Substitutions in a minibinder against a bacterial PEP-CTERM protein

The target was a bacterial PEP-CTERM sorting domain-containing protein. Its binding site comprised an exposed β-strand and neighbouring helical and loop residues.

Target sequence: MRTTIRYSAVGFIAAIAAQSGAGIYVAQDPGIFSPFDNAQVDVIWGGSSAGYTGELQWVETAFESSPQTLWTNKNATPSQTFRVPRLFASGERVDFRYEIISGGIDAFSTNIVADWPQFVVDDSDPLNVIVGVEDIRYPSGDMDHNDAMFRVVFSQAVVPSPGSMALLGAGGLFMVRRRR

Starting 94-residue minibinder: GRKLKAILYDEGSPDPLTIEFDDDDLNKAKVKYDGKDIKDVKVKAKPYKDEETGEDKIEYEVEFETPDGKKFRLELVYNPRFNKLRVESVELLN

This is the structural model for those sequences.
């Protein structure tokens, strides 16, 4: 068994969808999980082949808080990067929402089971997870998941220096790490 | 155990069906189809090393028959580093 990573023009996502017989489509949990404690998470834009405009958002799994907007598939610049504004614990989910803001009214979230068909995830490199989004709700879409493509990159947080610790305390930031 | 939840969309069916797989033993697994336990699940598990990443993974071949008489074969891959199980392929045998 083999996993192949492909970019939009260069095969970003095409081979990671489950292979099924005629007439069957499989959707599975697109969950992305932090590989270690104190993980920094960067989301890196990978491209789009879509007519609709959709907004990529970061969402908290455990709360129904307001999503944080990264960009739309139409205004993102090549390799545009968003640092998720907190650290993640080992095994913790990183979830996203994709909201159609032009051409239709719909939204898809990786933490909502009914929305799973709209996402494919290639985590063959667990530190550099590739995500593809289909912006037309199944079964109407072509399910090529190239309407929004992005990477989720995990890295170890740098241990704060004494100066950084002082800045956090002096700056009115009374938190070392936030639990959600 | 090693768990998966997946949704099957069959063109001949108006409603999607949920498949849950839970492997408490390496070669013995439980499958729920639309919330109902499947009695006779056949599973083969083969550990292997992923040549691209160097990770130790487990490949499953899972066969079962649903209450409505459909026979499925699934290929799953388990990545123990992240406790993540993924469907690689689905085949309807009948």
């Amino acid at each position: 068994m083999r996993t192949t990573i492909r970019y939009s023009a260069v095969g970003f996502i095409a081979a990671i969808a489950a292979q099924s017989g005629a007439g069957i489509y499989v959707a599975q949990d697109p969950g992305i999980f932090s590989p270690f404690d104190n993980a920094q998470v960067d989301v890196i834009w990978g491209g789009s082949s879509a007519g609709y405009t959709g907004e990529l958002q970061w969402v908290e799994t455990a709360f129904e808080s307001s999503p944080q907007t990264l960009w739309t598939n139409k205004n993102a610049t090549p390799s545009q990067t968003f640092r998720v504004p907190r650290l993640f614990a080992s095994g913790e989910r990183v979830d996203f929402r994709y909201e159609i803001i032009s051409g239709g009214i719909d939204a898809f979230s990786t933490n909502i089971v009914a929305d799973w068909p709209q996402f494919v995830v290639d985590d063959s490199d667990p530190l550099n997870v590739i995500v593809g989004v289909e912006d037309i709700r199944y079964p109407s879409g072509d399910m090529d998941h190239n309407d929004a493509m992005f990477r989720v990159v995990f890295s170890q947080a740098v241990v704060p220096s004494p100066g950084s610790m002082a800045l956090l305390g002096a700056g009115g930031l009374f938190m070392v790490r936030r639990r959600r | 155990g090693r768990k998966l939840k997946a949704i099957l969309y069959d063109e001949g069916s108006p409603d999607p069906l949920t498949i849950e797989f839970d492997d408490d033993d390496l070669n013995k697994a439980k499958v729920k189809y639309d919330g109902k336990d499947i009695k006779d699940v056949k599973v083969k598990a083969k550990p292997y090393k992923d040549e691209e990443t160097g990770e130790d993974k487990i490949e499953y071949e899972v066969e079962f028959e649903t209450p409505d008489g459909k026979k499925f074969r699934l290929e799953l891959v388990y990545n123990p580093r992240f406790n993540k199980l993924r469907v690689e392929s689905v085949e309807l045998l009948n």

All structures and binding outcomes described here were predicted computationally, not measured. Target residues are identified as such; all others belong to the binder. Initially, binder strand 1 paired with the target strand, while strand 7 lay against the adjoining surface. Each variant was made from the incumbent, the best design up to that point.

Variant 1 combined p.Asp10His, p.Arg86Leu and p.Glu88Lys. Arg86, in strand 7, had formed a salt bridge with target Asp123, while Asp10 and Glu88 only grazed the target. The substitutions seemed to hurt predicted binding severely and were discarded. No reliable complex emerged; losing the salt bridge may have contributed.

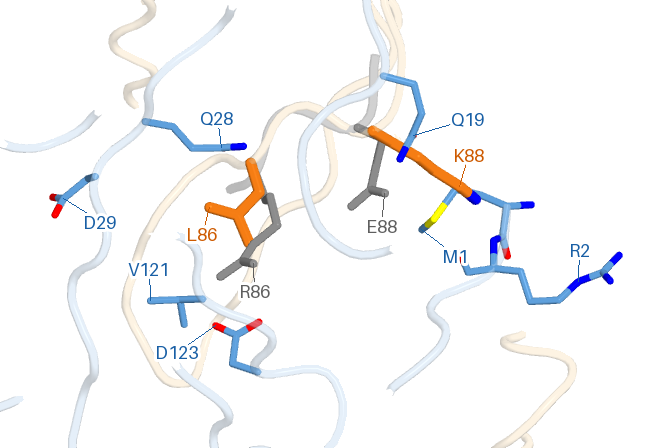
Substitutions p.Arg86Leu and p.Glu88Lys, overlaid on the earlier pose near target Gln19 and Asp123, with old side chains gray, new ones orange and target residues blue. Here and below, any dashes link polar atoms that lie close in one sampled model; the discussion ignores those that don't recur across predictions.

Variant 2 combined p.Leu4Arg, p.Tyr9Trp and p.Arg86Gly. In strand 1, Leu4 had brushed target Gln28, and Tyr9 had rested against target Tyr25, Pro117 and Tyr138; Arg86 had paired with target Asp123. There was reason to expect weaker binding, so the incumbent stayed. Trp9 kept much of the packing, but the salt bridge disappeared, the binder shifted, and Ile7 lost its backbone hydrogen bond to target Ala27, suggesting poorer strand pairing.

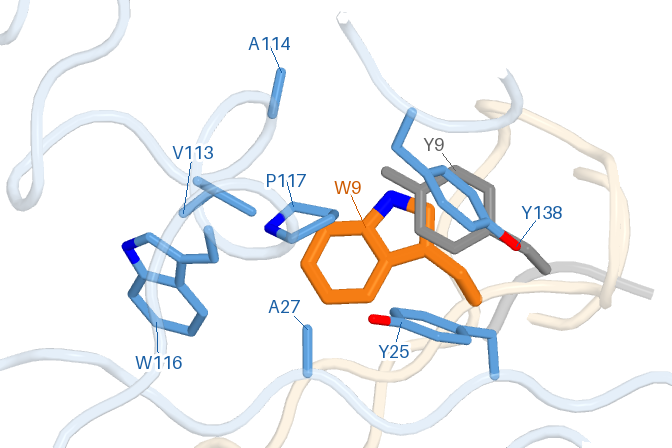
Substitution p.Tyr9Trp beside target Tyr25, Ala27, Pro117 and Tyr138.

Variant 3 introduced p.Ile7Glu and p.Lys84Glu. Ile7 had contacted target Val113 and Trp116, and Lys84, in strand 7, had engaged target Gly31, Phe33 and Asp123. With both glutamates in place, the binder was predicted to bind far worse and was rejected. It could not be placed with confidence, plausibly because one carboxylate would face a hydrophobic patch and the other an aspartate.

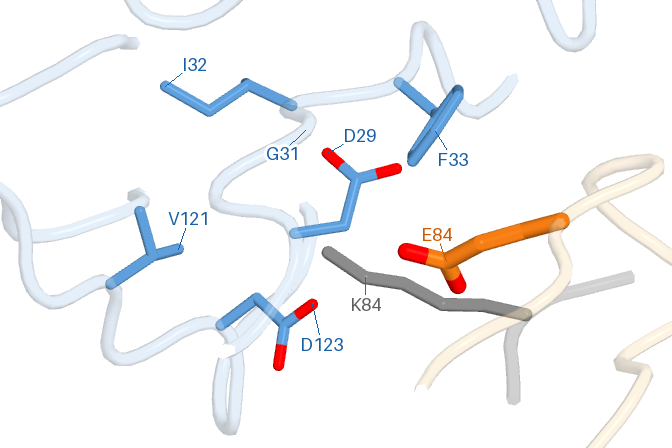
Substitution p.Lys84Glu near target Gly31, Phe33 and Asp123.

Variant 4 paired p.Ala6Glu with p.Arg86Ala. Ala6, in strand 1, had touched target Gln28, and Arg86 had bridged to target Asp123. Carrying these substitutions, the binder was greatly impaired in modelled binding and was dropped. No dependable pose was found. Removal of the arginine was again a possible cause, as was crowding at position 6.

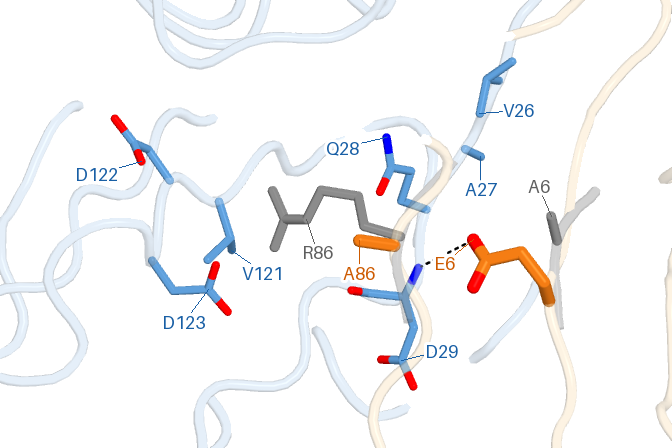
Substitutions p.Ala6Glu and p.Arg86Ala near target Gln28 and Asp123.

Variant 5 altered strand 1 with p.Leu8Phe and p.Tyr9Glu. Leu8 had lain against target Ile24 and Val26, and Tyr9 against target Tyr25, Pro117 and Tyr138. The pair appeared to reduce predicted binding and was not kept. In a shifted pose, Glu9 hydrogen-bonded to target Tyr138 but left target Pro117, and Phe8 left target Ile24. The new bond apparently did not offset the altered packing.

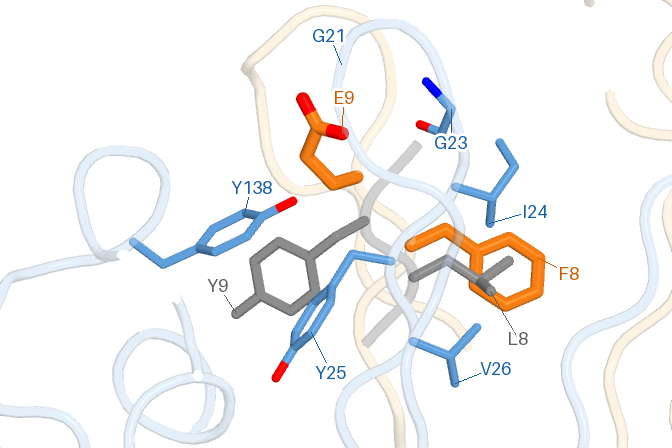
Substitutions p.Leu8Phe and p.Tyr9Glu near target Ile24, Tyr25, Val26 and Tyr138, with the old binder overlaid on the new pose.

Variant 6 joined p.Phe82Asp and p.Val87Ala. Phe82, in a loop, had contacted target Pro35 and Pro126, and Val87, in strand 7, had met target Gln28. Much weaker binding was expected, and the incumbent remained. No credible binding mode was obtained, perhaps because both substitutions removed nonpolar surface from the interface.

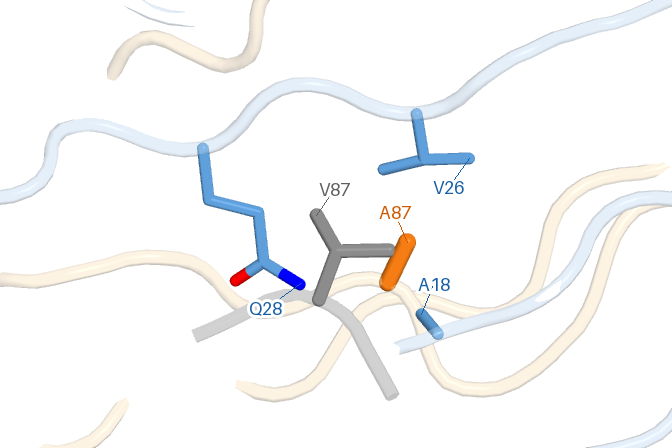
Substitution p.Val87Ala beside target Ala18, Val26 and Gln28.

Variant 7 comprised p.Arg81Leu and p.Val90Asn. Loop residue Arg81 had scarcely reached target Pro126, whereas Val90, in strand 7, had sat against target Val26. With these changes, the binder was computed to bind far worse and was set aside. Its placement was uncertain; a polar amide may have been a poor partner for the target valine.

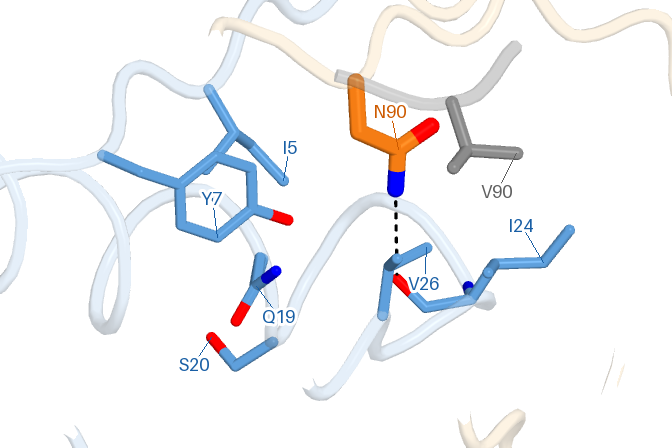
Substitution p.Val90Asn near target Ile24 and Val26.

Variant 8 contained p.Tyr9Val and p.Val77Leu. Tyr9 had contacted target Tyr25, Pro117 and Tyr138; Val77, in strand 6, had no persistent contact. The binder carrying them was about unchanged in predicted binding and did not replace the incumbent. Val9 retained the backbone bond to target Tyr25 and packing with both tyrosines, suggesting that an aromatic ring was dispensable here.

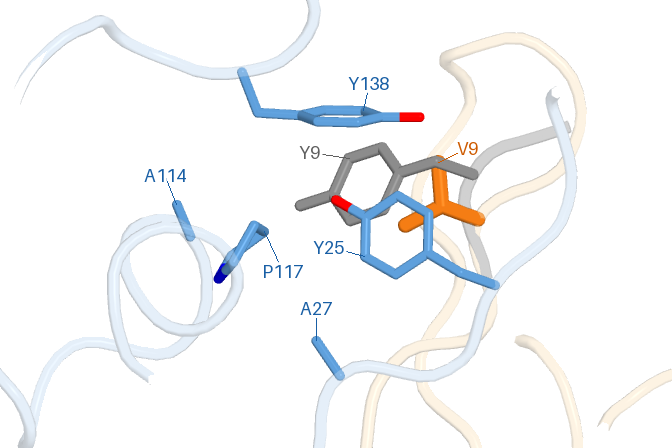
Substitution p.Tyr9Val beside target Tyr25, Pro117 and Tyr138.

Variant 9 combined p.Glu59Lys and p.Phe82Tyr. Glu59, in strand 5, had made no lasting contact, and Phe82 had touched target Pro35 and Pro126. The pair seemed to help predicted binding, and this variant became the incumbent. The binder shifted: Tyr82 met target Phe33, Phe72 reached target Ile24, and Glu75 formed a salt bridge with target Arg6. Lys59 remained unengaged. The gain may have come from repositioning, but neither substitution was tested alone.

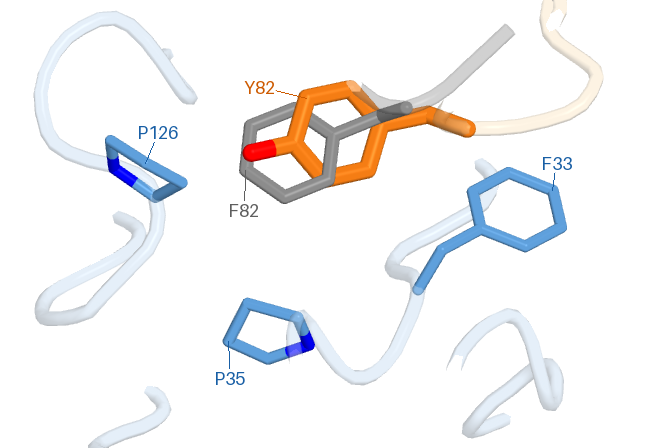
Substitution p.Phe82Tyr near target Phe33, Pro35 and Pro126.

Variant 10 introduced p.Ser13Thr and p.Ser89Gly. Ser13, in strand 2, had no stable target partner, while Ser89, in strand 7, had hydrogen-bonded to target Arg6. There was reason to expect stronger binding, and both substitutions were carried forward. Thr13 stayed free and Gly89 only skimmed target Ile5, so local contacts did not explain the gain. Although Tyr82 left target Phe33, Lys5 gained a backbone bond to target Asp29, possibly extending the strand pairing.

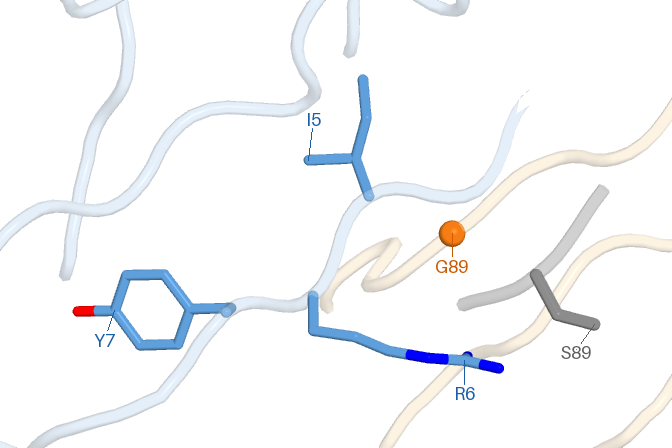
Substitution p.Ser89Gly beside target Ile5, Arg6 and Tyr7.

Variant 11 comprised p.Glu11Met, p.Val90Gln and p.Leu92Met. Loop residue Glu11 had shared a backbone bond with target Gly23, Val90 had contacted target Ile24 and Val26, and Leu92 had also touched target Ile24. With these in place, the modelled binder plausibly bound worse and was rejected. The pose moved, yet these contacts persisted, and Gln90 added target Gln19 and Tyr25. As with asparagine, an amide at position 90 may have suited the hydrophobic surface poorly.

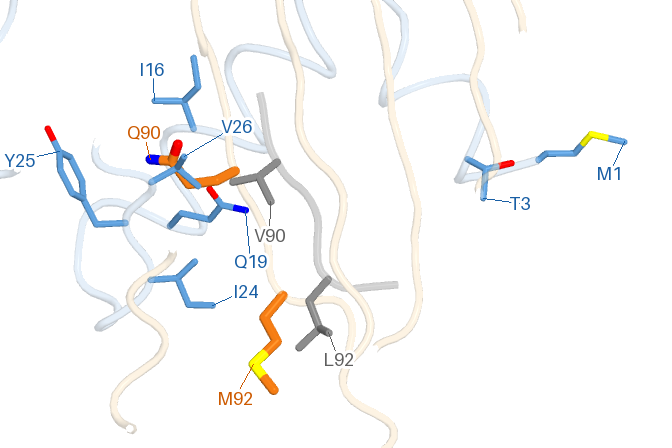
Substitutions p.Val90Gln and p.Leu92Met near target Gln19, Ile24 and Val26.

Variant 12 contained p.Asp37Pro, p.Gly89Leu and p.Glu91Asp. Loop residue Asp37 had no regular contact, Gly89 had grazed target Ile5, and Glu91 had hydrogen-bonded to target Thr4. Carrying these, the binder roughly matched the incumbent in predicted binding and was not adopted. Leu89 reached target Thr4 and Arg6, and Asp91 formed a salt bridge with target Arg2. Loss of the Lys5 backbone bond may have offset such gains.

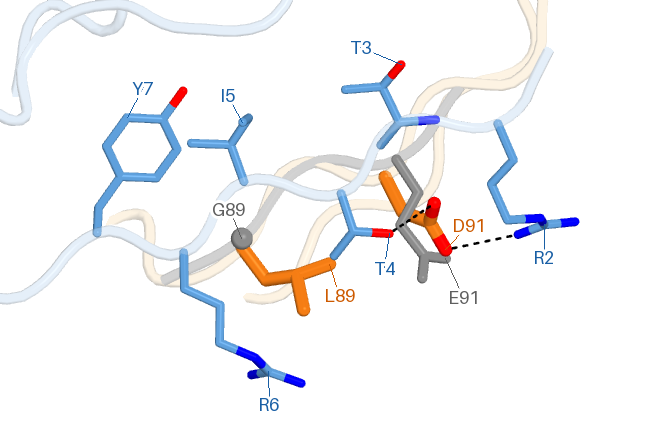
Substitutions p.Gly89Leu and p.Glu91Asp near target Arg2, Thr4 and Arg6, with the old binder overlaid on the new pose.

Variant 13 joined p.Ile7Val, p.Asp15Lys and p.Lys84Met. Ile7 had contacted target Val113 and Trp116, Asp15 in strand 2 had been unengaged, and Lys84 had formed a salt bridge with target Asp123. The set appeared to improve predicted binding and gave the new incumbent. Val7 kept its backbone bond and target Trp116, Lys15 stayed free, and Met84 leaned on target Pro126. Glu75 also paired with target Arg2. The lysine salt bridge was apparently expendable, perhaps because Arg86 engaged the same aspartate.

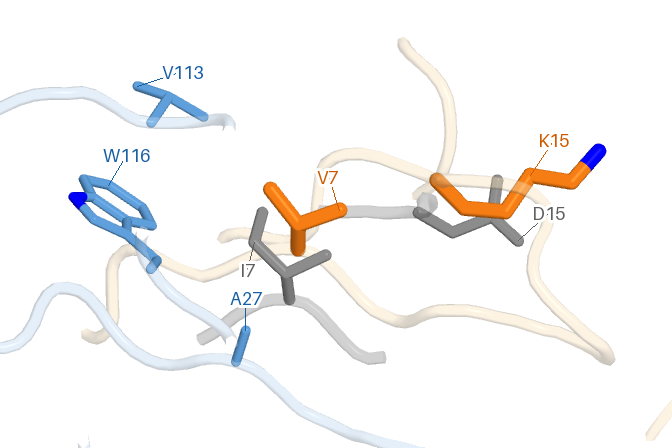
Substitutions p.Ile7Val and p.Asp15Lys, shown with target Ala27, Val113 and Trp116.

Variant 14 combined p.Asp10Ser, p.Tyr82Ser and p.Glu91Asp. In the incumbent, Asp10 touched target Ile24, Tyr82 lay against target Pro35 and Pro126, and Glu91 met target Arg2. Binding was expected to be neither clearly stronger nor weaker, so the incumbent stayed. Ser10 made only glancing contact, and Ser82 retained only target Pro126. A salt bridge from Asp91 to target Arg2 may have compensated.

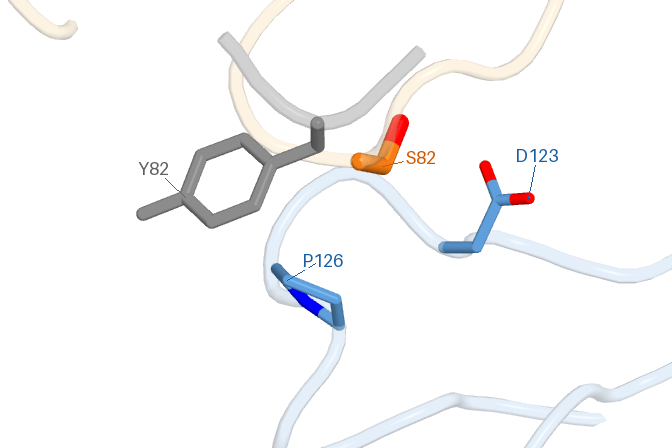
Substitution p.Tyr82Ser near target Asp123 and Pro126, with the old binder overlaid on the new pose.

Variant 15 paired p.Asp10Asn with p.Val87Leu. Asp10 had touched target Ile24; Val87 had contacted target Val26 and bonded through its backbone to target Gln28. With both changes, the binder was predicted to bind about equally and was not retained. Asn10 made little contact, while Leu87 kept the valine's interactions and added target Tyr7. Losses along strand 1, including Lys5 against target Trp116, possibly cancelled any benefit.

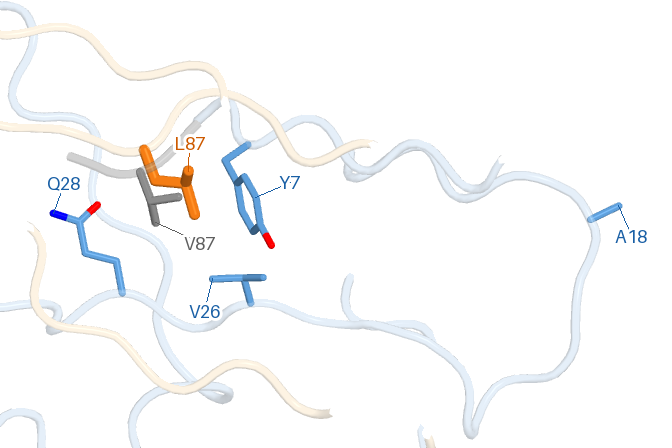
Substitution p.Val87Leu beside target Tyr7, Val26 and Gln28.

Variant 16 introduced p.Phe72Ala, p.Asn79Phe and p.Leu85His. In strand 6, Phe72 had rested on target Ile24 and Asn79 had brushed target Pro126; the Leu85 backbone had bonded to target Gln28. Carrying these, the binder was severely impaired in predicted binding and was discarded. Phe79 reached target Ser124 and His85 kept the backbone bond, but Ala72 lost contact. The pose shifted, separating Glu75 from target Arg2 and Arg86 from target Gln28 and Asp29. Lost hydrophobic packing and this rearrangement may both have contributed.

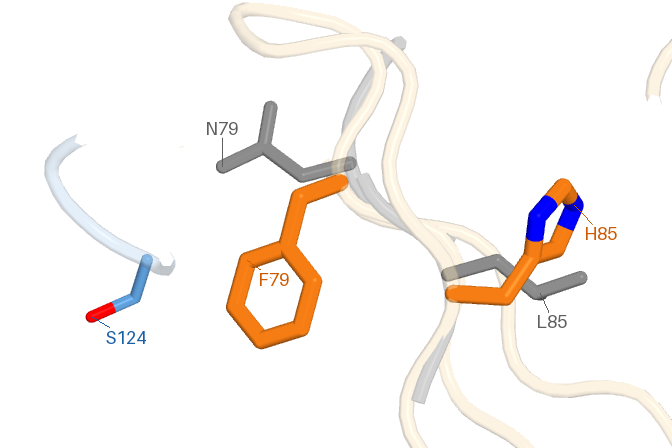
Substitutions p.Asn79Phe and p.Leu85His, shown with target Ser124 and the old binder overlaid on the new pose.

The best design overall was variant 13, predicted to bind far better than the start, with a confidently modelled interface. It carried p.Ile7Val, p.Ser13Thr, p.Asp15Lys, p.Glu59Lys, p.Phe82Tyr, p.Lys84Met and p.Ser89Gly.

Final sequence: GRKLKAVLYDEGTPKPLTIEFDDDDLNKAKVKYDGKDIKDVKVKAKPYKDEETGEDKIKYEVEFETPDGKKFRLELVYNPRYNMLRVEGVELLN

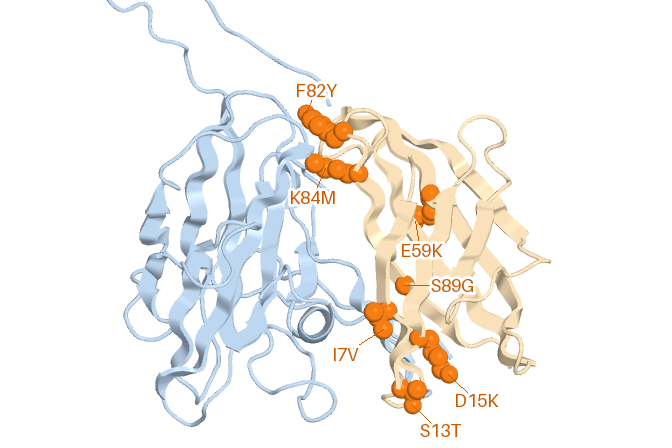
The final complex, with the target pale blue, the binder pale orange and side chains differing from the start as orange spheres.

Because substitutions were always grouped, individual preferences remained inferences. The predictions favored backbone pairing of binder positions 5, 7, 9 and 11 with target Asp29, Ala27, Tyr25 and Gly23, respectively. Around that pairing, they favored a branched aliphatic residue at position 7 against target Trp116, tyrosine or valine at 9, and nonpolar cover of target Ile24 and Val26 by Leu8, Phe72, Val90 and valine or leucine at 87. They also favored Arg86 opposite target Asp123, with Tyr82 and Met84 beside target Pro126, while positions 10, 89 and 91 tolerated some variation. The changes to avoid, on these predictions, were removal of Arg86 or Phe72, alanine at 87, amides at 90, and acidic side chains at 6, 7, 9, 82 or 84.